# A minibinder against mRNA-decapping enzyme subunit 1

The starting design is a 78-residue minibinder that lays a beta sheet against a helix of *Schizosaccharomyces pombe* mRNA-decapping enzyme subunit 1. All structures and binding effects here are model predictions, so experiments might show something different.

Target: MEDENILRNAVNLQVLKFHYPEIESIIDIASHVAVYQFDVGSQKWLKTSIEGTFFLVKDQRARVGYVILNRNSPENLYLFINHPSNVHLVDRYLIHRTENQHVVGLWMFDPNDMSRIFNIVKESLLR

Starting binder: MEEVKLELEFKDLEILTSEEVGDYTVGLARDPVYDIIFAFAIKKDEIAVQLIDSEEFYGWDVEESRIEGDKIVIIVRR

Folding the sequences together gives this model.
């Protein structure tokens, strides 16, 4: 039981490090997330091709970010969250405003994951 | 929901990387029979696995992995 969780975490981290060697640890996981981008011109959420398991991570420089391992193609997503003011809960989206002012909407299939991940992101960035 | 059972023989595996971390081993392996690359973490008779690269099983989730004698059994699902 306890060993199974340790091994699961170790293998997940190995997969993440295969793609992104700078990742040091996993903070939390959401099992299924679809990625949207807000289009300012049309004022609509446009679904991207990125959908899969979401990993909240910390890298070797203690930066907080997230990886989505895409189920649809080898193109994954890895973004940093630099400040707690850059994330918000609006409707069914965990919204992330990036440094270049793009607006990412994370649609978490389990709504409980949305509030939990939001709170953990805020906590992780307060340090 | 579609589920497939993979049976990988230890003798056929190509170990790509291997590292001891405390009392468990982590690494990457390739199975030429199913043509997959996967990450593993193993301690004694317990194993966890995740797929990294597979043409046939791309995007499938690993539901279960276990050691059965000279084989690794992996259940994948989509």
């Amino acid at each position: 039981m306890e060993d199974e969780n340790i091994l699961r975490n170790a293998v997940n981290l190995q997969v993440l490090k295969f793609h992104y060697p700078e990742i040091e640890s996993i903070i939390d996981i959401a099992s299924h997330v679809a990625v949207y981008q807000f289009d300012v011109g049309s004022q609509k959420w446009l679904k991207t091709s990125i959908e899969g398991t979401f990993f909240l991570v910390k890298d070797q420089r203690a930066r907080v970010g997230y990886v989505i391992l895409n189920r649809n193609s080898p193109e994954n997503l890895y973004l940093f969250i630099n400040h707690p003011s850059n994330v918000h809960l609006v409707d069914r989206y965990l919204i992330h405003r990036t440094e270049n002012q793009h607006v990412v909407g994370l649609w978490m299939f389990d709504p409980n994951d949305m509030s939990r991940i939001f709170n953990i992101v805020k906590e992780s960035l307060l340090r | 929901m579609e589920e497939v059972k993979l049976e990988l023989e230890f003798k056929d595996l190509e170990i790509l990387t291997s590292e001891e971390v405390g009392d468990y081993t982590v690494g990457l392996a390739r199975d030429p029979v199913y043509d997959i690359i996967f990450a593993f973490a193993i301690k004694k008779d317990e194993i966890a696995v995740q797929l990294i690269d597979s043409e046939e099983f791309y995007g499938w989730d690993v539901e279960e992995s276990r050691i059965e004698g000279d084989k690794i059994v992996i259940i994948v699902r989509r």

Near the start of the helix, binder Y24, A41, K43 and A48 gather around target L7, and binder K43 forms a salt bridge with target D3. Farther along, binder V26, Q50 and I52 cover target V11, Q14, V15 and F18. Binder Y58 reaches a separate target loop, N70 to P74.

## The sheet and the target helix

Binder A39, on strand 4, grazes target V11, Q14 and V15. How does A39M change predicted affinity?

It falls sharply, and the starting design is kept. The model cannot place the variant reliably, possibly because methionine crowds a spot where sheet and helix lie close together.

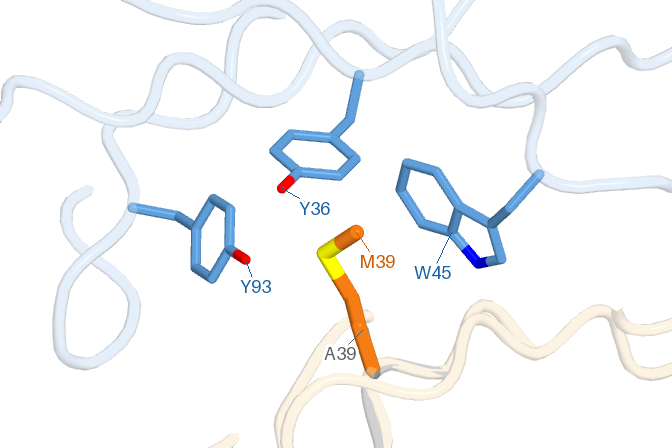
A39M, with the old binder laid onto the new pose, shows the old side chain in gray, the new in orange and target Y36, W45 and Y93 in blue. The close-ups each come from a single predicted structure, whose polar contacts are dashed; the text counts only contacts that most of the models share.

Binder A48, on strand 5, rests against target L7 and V11. Is the A48V version a better binder than the best design so far?

Yes, it is predicted to be better, and the edit is carried forward. Valine keeps both contacts and adds target R8, while binder V26 gains target A10. A branched, nonpolar side chain suits a strand and probably fills space that alanine leaves empty.

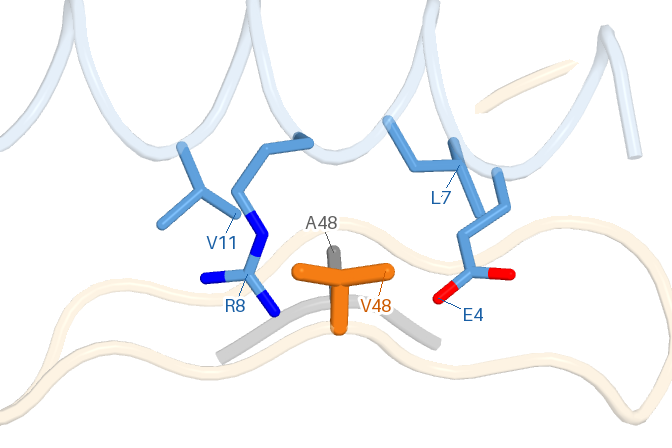
A48V is shown with target E4, L7, R8 and V11.

Binder I42, on strand 4, only brushes target L7. Does I42V hurt binding?

No, predicted binding is essentially unchanged, and the edit is not kept. Valine brushes the same residue, so the missing methyl group seems to matter little.

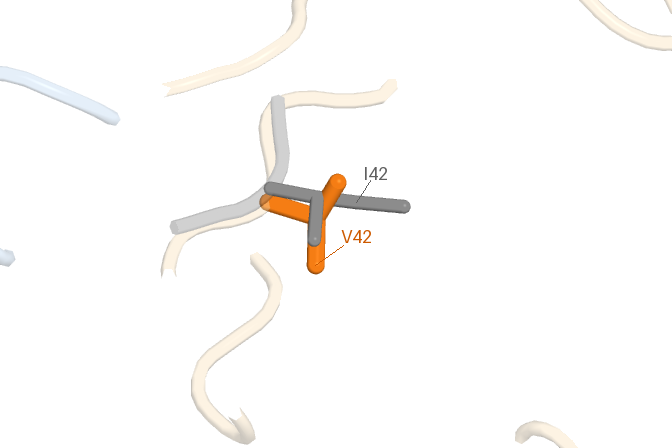
I42V is shown with no target residue close enough to draw.

Binder L28, on strand 3, grazes target Q14 and F18. Binder K43 pairs with target D3, binder E46 sits near target D3 and E4, and both touch target L7. Binder V48 meets target L7, R8 and V11. What do L28I, K43N, E46V and V48Y together do to predicted affinity?

It falls, and the set is dropped. Binder I28 meets target F18 and binder Y48 hydrogen-bonds to target E4, but binder N43 and V46 make no lasting contact. Losing the salt bridge, and the packing of position 48 against target V11, may outweigh the gains, though no edit is isolated.

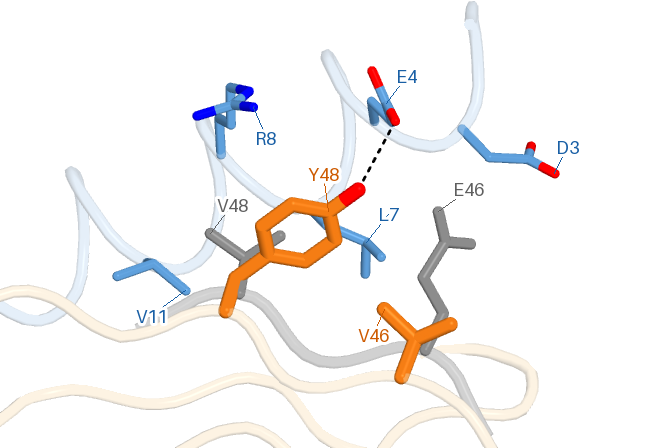
V48Y and E46V are shown with target D3, E4, L7, R8 and V11.

## The binder's loop and the central strands

Binder F57, in a loop, has no regular partner on the target. Does the F57Y version bind better than the best design so far?

No, they are predicted to be on par, so F57 stays. Tyrosine also makes no lasting contact, which presumably leaves its hydroxyl nothing to contribute.

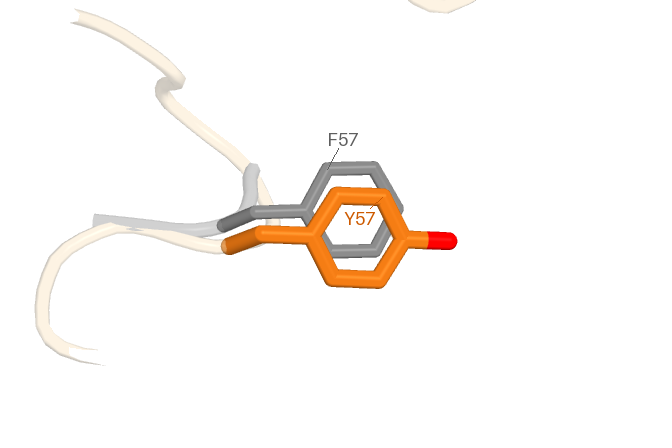
F57Y is shown with no target residue in drawing range.

Binder V48 lies against target L7, R8 and V11. Does V48Q hurt binding?

Yes, predicted binding weakens, and valine stays. Glutamine reaches the same residues, but binder V26 loses target A10 and binder Q50 shifts from target V15 to V11. A flexible amide may suit this largely nonpolar patch less well than compact valine.

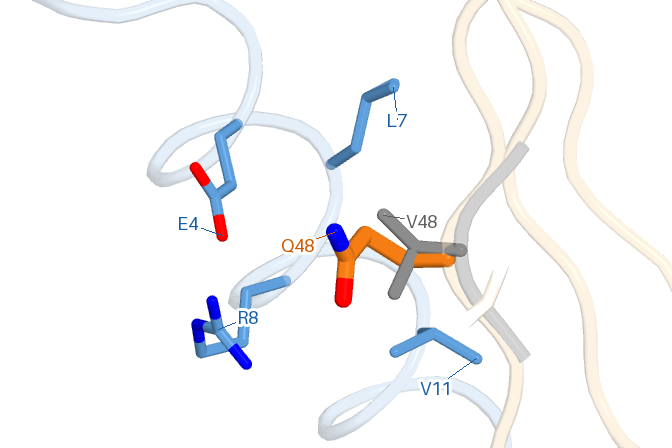
V48Q is shown with target E4, L7, R8 and V11.

Binder G27 and L28 skim target Q14, with the latter also near target F18, and binder K43 pairs with target D3. Binder Y58 rests on target S73 and P74 and hydrogen-bonds to the backbone of target N70 and S73. How does predicted affinity respond to G27T, L28N, K43R and Y58N?

It falls, and none is kept. Binder R43 preserves the salt bridge, while T27 and N28 offer little contact. Binder N58 retains only target P74, so a looser hold on that loop is a plausible, unisolated cause.

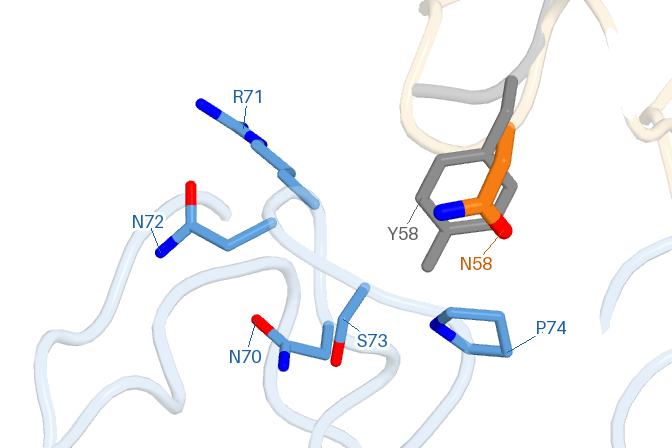
Y58N is shown with target N70 through P74.

Binder A39 sits lightly against target V11, Q14 and V15. Is the A39L version a better binder than the best design so far?

No, it is predicted to be far poorer, and alanine stays. As with methionine, no dependable bound arrangement emerges. Both replacements are nonpolar, which points to size or shape as the likely problem.

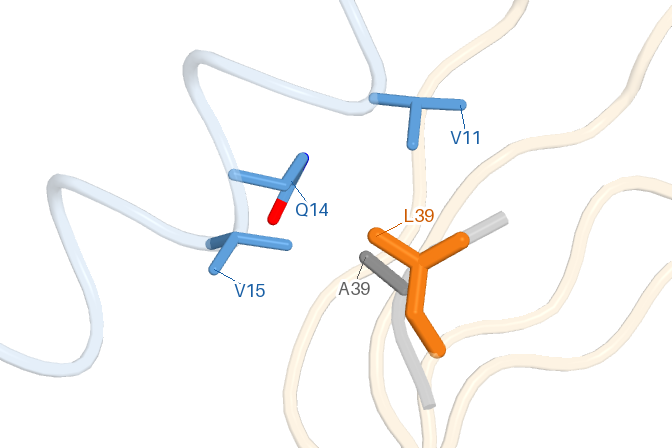
A39L is shown with target V11, Q14 and V15.

Binder Y58 offers its ring to target S73 and P74 and its hydroxyl to the target backbone. Does Y58F hurt binding?

No, it is predicted to help, and it joins A48V in the best design so far. The hydrogen bonds go, but the ring now lies against target R71, N72, S73 and P74. Broader packing may be worth more than those bonds, since polar groups must give up water to pair.

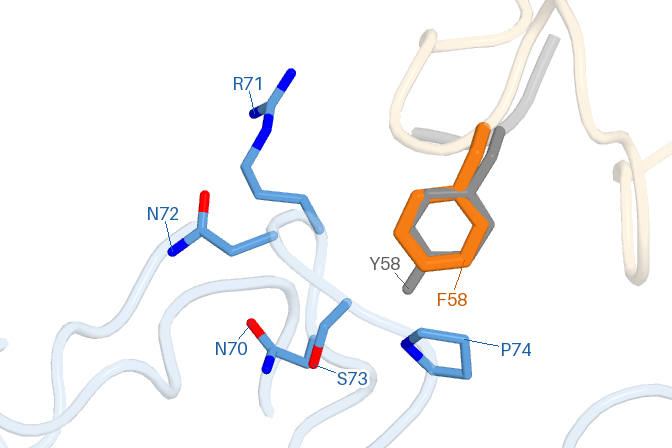
Y58F is shown with target N70 through P74.

Binder L28 grazes target Q14 and F18, and binder E46 sits near target D3. Binder V48 covers target L7, R8 and V11, while binder F58 lines the target loop. What happens to predicted affinity with L28I, E46V, V48K and F58Y?

It holds steady, and the set is not adopted. Binder K48 forms a salt bridge with target E4, binder V46 and I28 meet target L7 and F18 respectively, and tyrosine regains its hydrogen bonds. Since tyrosine alone is less favorable than phenylalanine, the other edits probably compensate as a group.

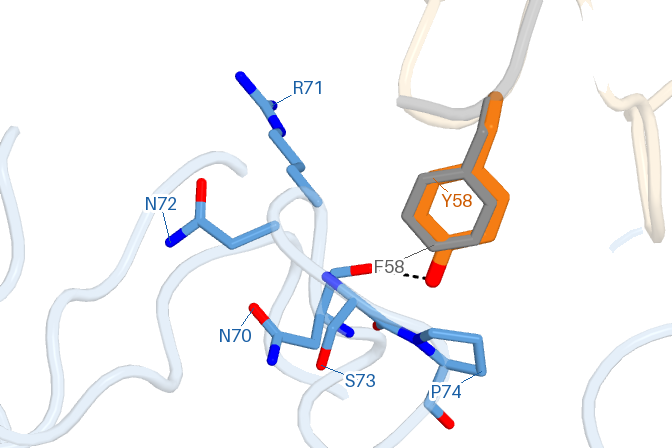
F58Y is shown with target N70 through P74.

## Strand 5 and the two ends of the helix

Binder L28 skims target Q14 and F18, and binder I42 skims target L7. Binder E46 faces the like charge of target D3, while binder I52 covers target V15 and F18. Do L28V, I42V, E46R and I52V make a better binder?

No, the prediction is on par with the best design so far, which stays. Binder R46 gains a salt bridge with target D3, and the valines keep their predecessors' contacts. Losses elsewhere, including binder V48's contact with target R8, may offset the gain.

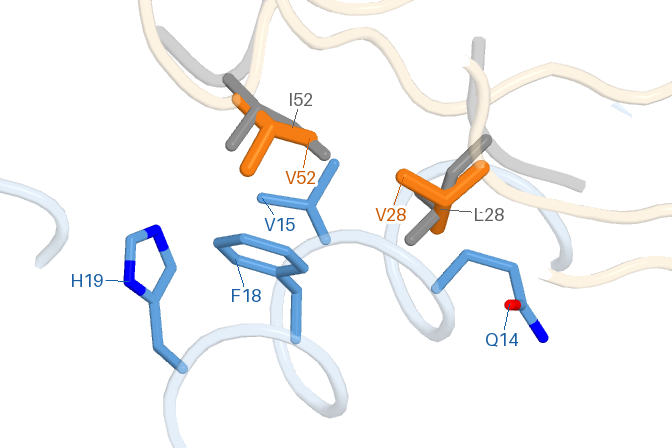
I52V and L28V are shown with target Q14, V15, F18 and H19.

Binder E46 lies near target D3, and binder V48 meets target L7, R8 and V11. Binder I47 and D53, on the same strand, lack lasting contacts. Do E46V, I47L, V48Y and D53L hurt binding?

Yes, predicted binding suffers, and all are dropped. Binder V46 and L53 reach target L7 and F18 respectively, but binder K43 loses target L7. Binder Y48 again trades target V11 for E4. Tyrosine may be too bulky here, although it is never tested alone.

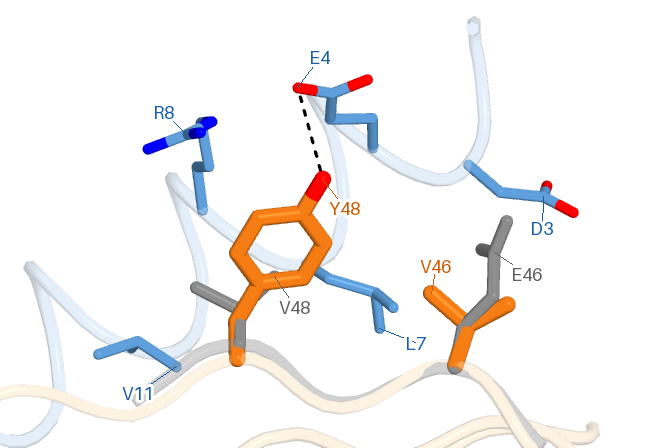
V48Y and E46V are shown with target D3, E4, L7, R8 and V11.

Binder I42 still only grazes target L7. With F58 now present, how does I42V change predicted affinity?

It holds steady, and I42 stays. Valine remains marginal to the interface, and a new hydrogen bond from the backbone of binder V49 to target R8 brings no evident benefit.

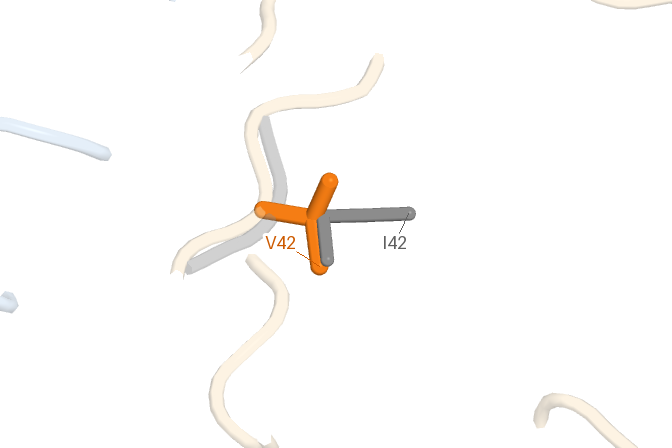
I42V is shown without target residues, none being close enough.

Binder D53 has no consistent contact with the target. Is the D53K version a better binder than the best design so far?

No, the two are predicted to be comparable, so D53 stays. Lysine reaches target F18, but that contact apparently adds little, perhaps because restraining a flexible side chain has a cost.

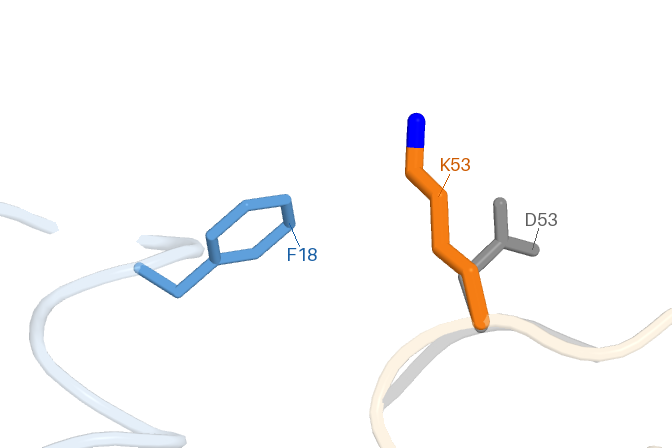
D53K is shown with target F18.

## Across the sheet to the target loop

Binder V26, on strand 3, touches target A10 and Q14, and binder A39 grazes target V11, Q14 and V15. Binder E46 sits near target D3, and binder F58 lines the target loop. Do V26Q, A39Y, E46I and F58T hurt binding?

Yes, modelled binding weakens, and the set is dropped. Binder Q26 loses target A10 and binder T58 merely brushes target P74, while binder I46 meets target E4 and L7. Binder Y39 fits against target Q14, V15 and F18, so a large residue there does not always prevent docking. Lost loop packing may contribute, but the edits cannot be separated.

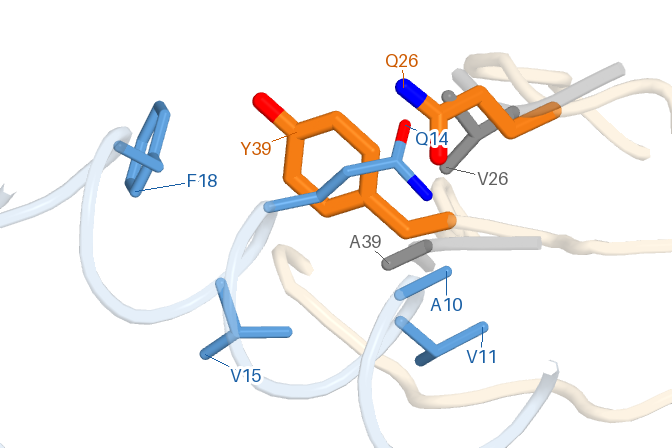
A39Y and V26Q are shown with target A10, V11, Q14, V15 and F18.

Binder A39 skims the helix, binder Q50 and I52 share target V15, and the backbone of binder G59 hydrogen-bonds to target R71. How do A39D, Q50L, I52V and G59Y change predicted affinity?

It drops steeply, and none is kept. With no reliable placement, contacts cannot explain the result. Burying a charge at position 39 or replacing a flexible loop glycine could each be costly.

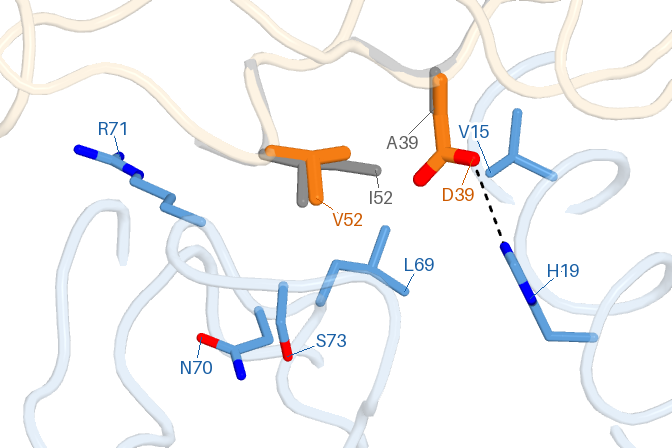
I52V and A39D, with the old binder laid onto the new pose, are shown with target V15, H19, L69, N70, R71 and S73.

Binder F58 lies along target R71 through P74. Is the F58S version a better binder than the best design so far?

No, it is predicted to be poorer, and F58 stays. Serine keeps no lasting contact, supporting the inference that this loop needs the reach and surface of a ring.

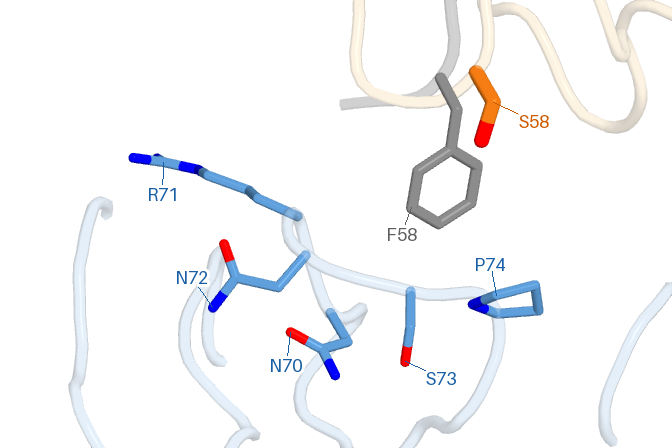
F58S is shown with target N70 through P74.

On strand 3, binder Y24 covers target I6, L7 and A10, and binder L28 grazes target Q14 and F18. Binder R30 and F57 have no regular target partners. Do Y24M, L28V, R30Y and F57Y hurt binding?

No, they slightly improve predicted binding and are carried forward. Binder M24 covers the same nonpolar patch, binder V28 brushes only target Q14, and neither new tyrosine engages. Binder V26 loses target A10. These contacts do not explain the small gain, and no single edit can take the credit.

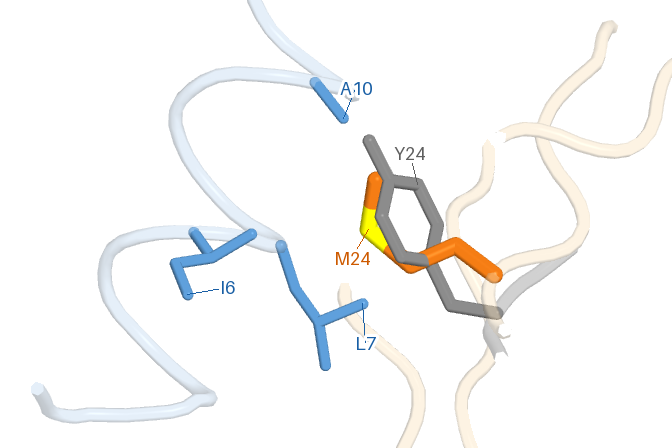
Y24M is shown with target I6, L7 and A10.

## The whole interface

The best design overall carries Y24M, L28V, R30Y, A48V, F57Y and Y58F. It is predicted to bind far better than the start, with a confidently modelled interface.

Final binder: MEEVKLELEFKDLEILTSEEVGDMTVGVAYDPVYDIIFAFAIKKDEIVVQLIDSEEYFGWDVEESRIEGDKIVIIVRR

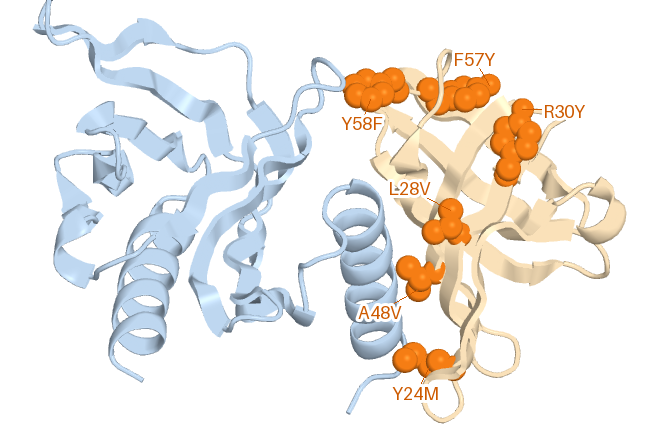
The final complex shows the target in pale blue, the binder in pale orange and side chains that differ from the start as orange spheres.

The predictions favor a closely fitting, largely nonpolar face against the target helix, plus an aromatic ring against the target loop. The clearest preferences are valine at binder position 48, over target L7, R8 and V11, and phenylalanine at 58. Binder M24, V26, A41, Q50 and I52 complete the packing along the helix. Salt bridges join binder K43 to target D3 and binder D61 to target R71, though neither is tested alone.

The predictions also favor keeping alanine at binder position 39, where every variant carrying a replacement fares worse. They argue against glutamine at 48 and small polar residues at 58, and less certainly against tyrosine at 48. They give little reason to pursue an extra hydrogen bond or salt bridge at the expense of close packing.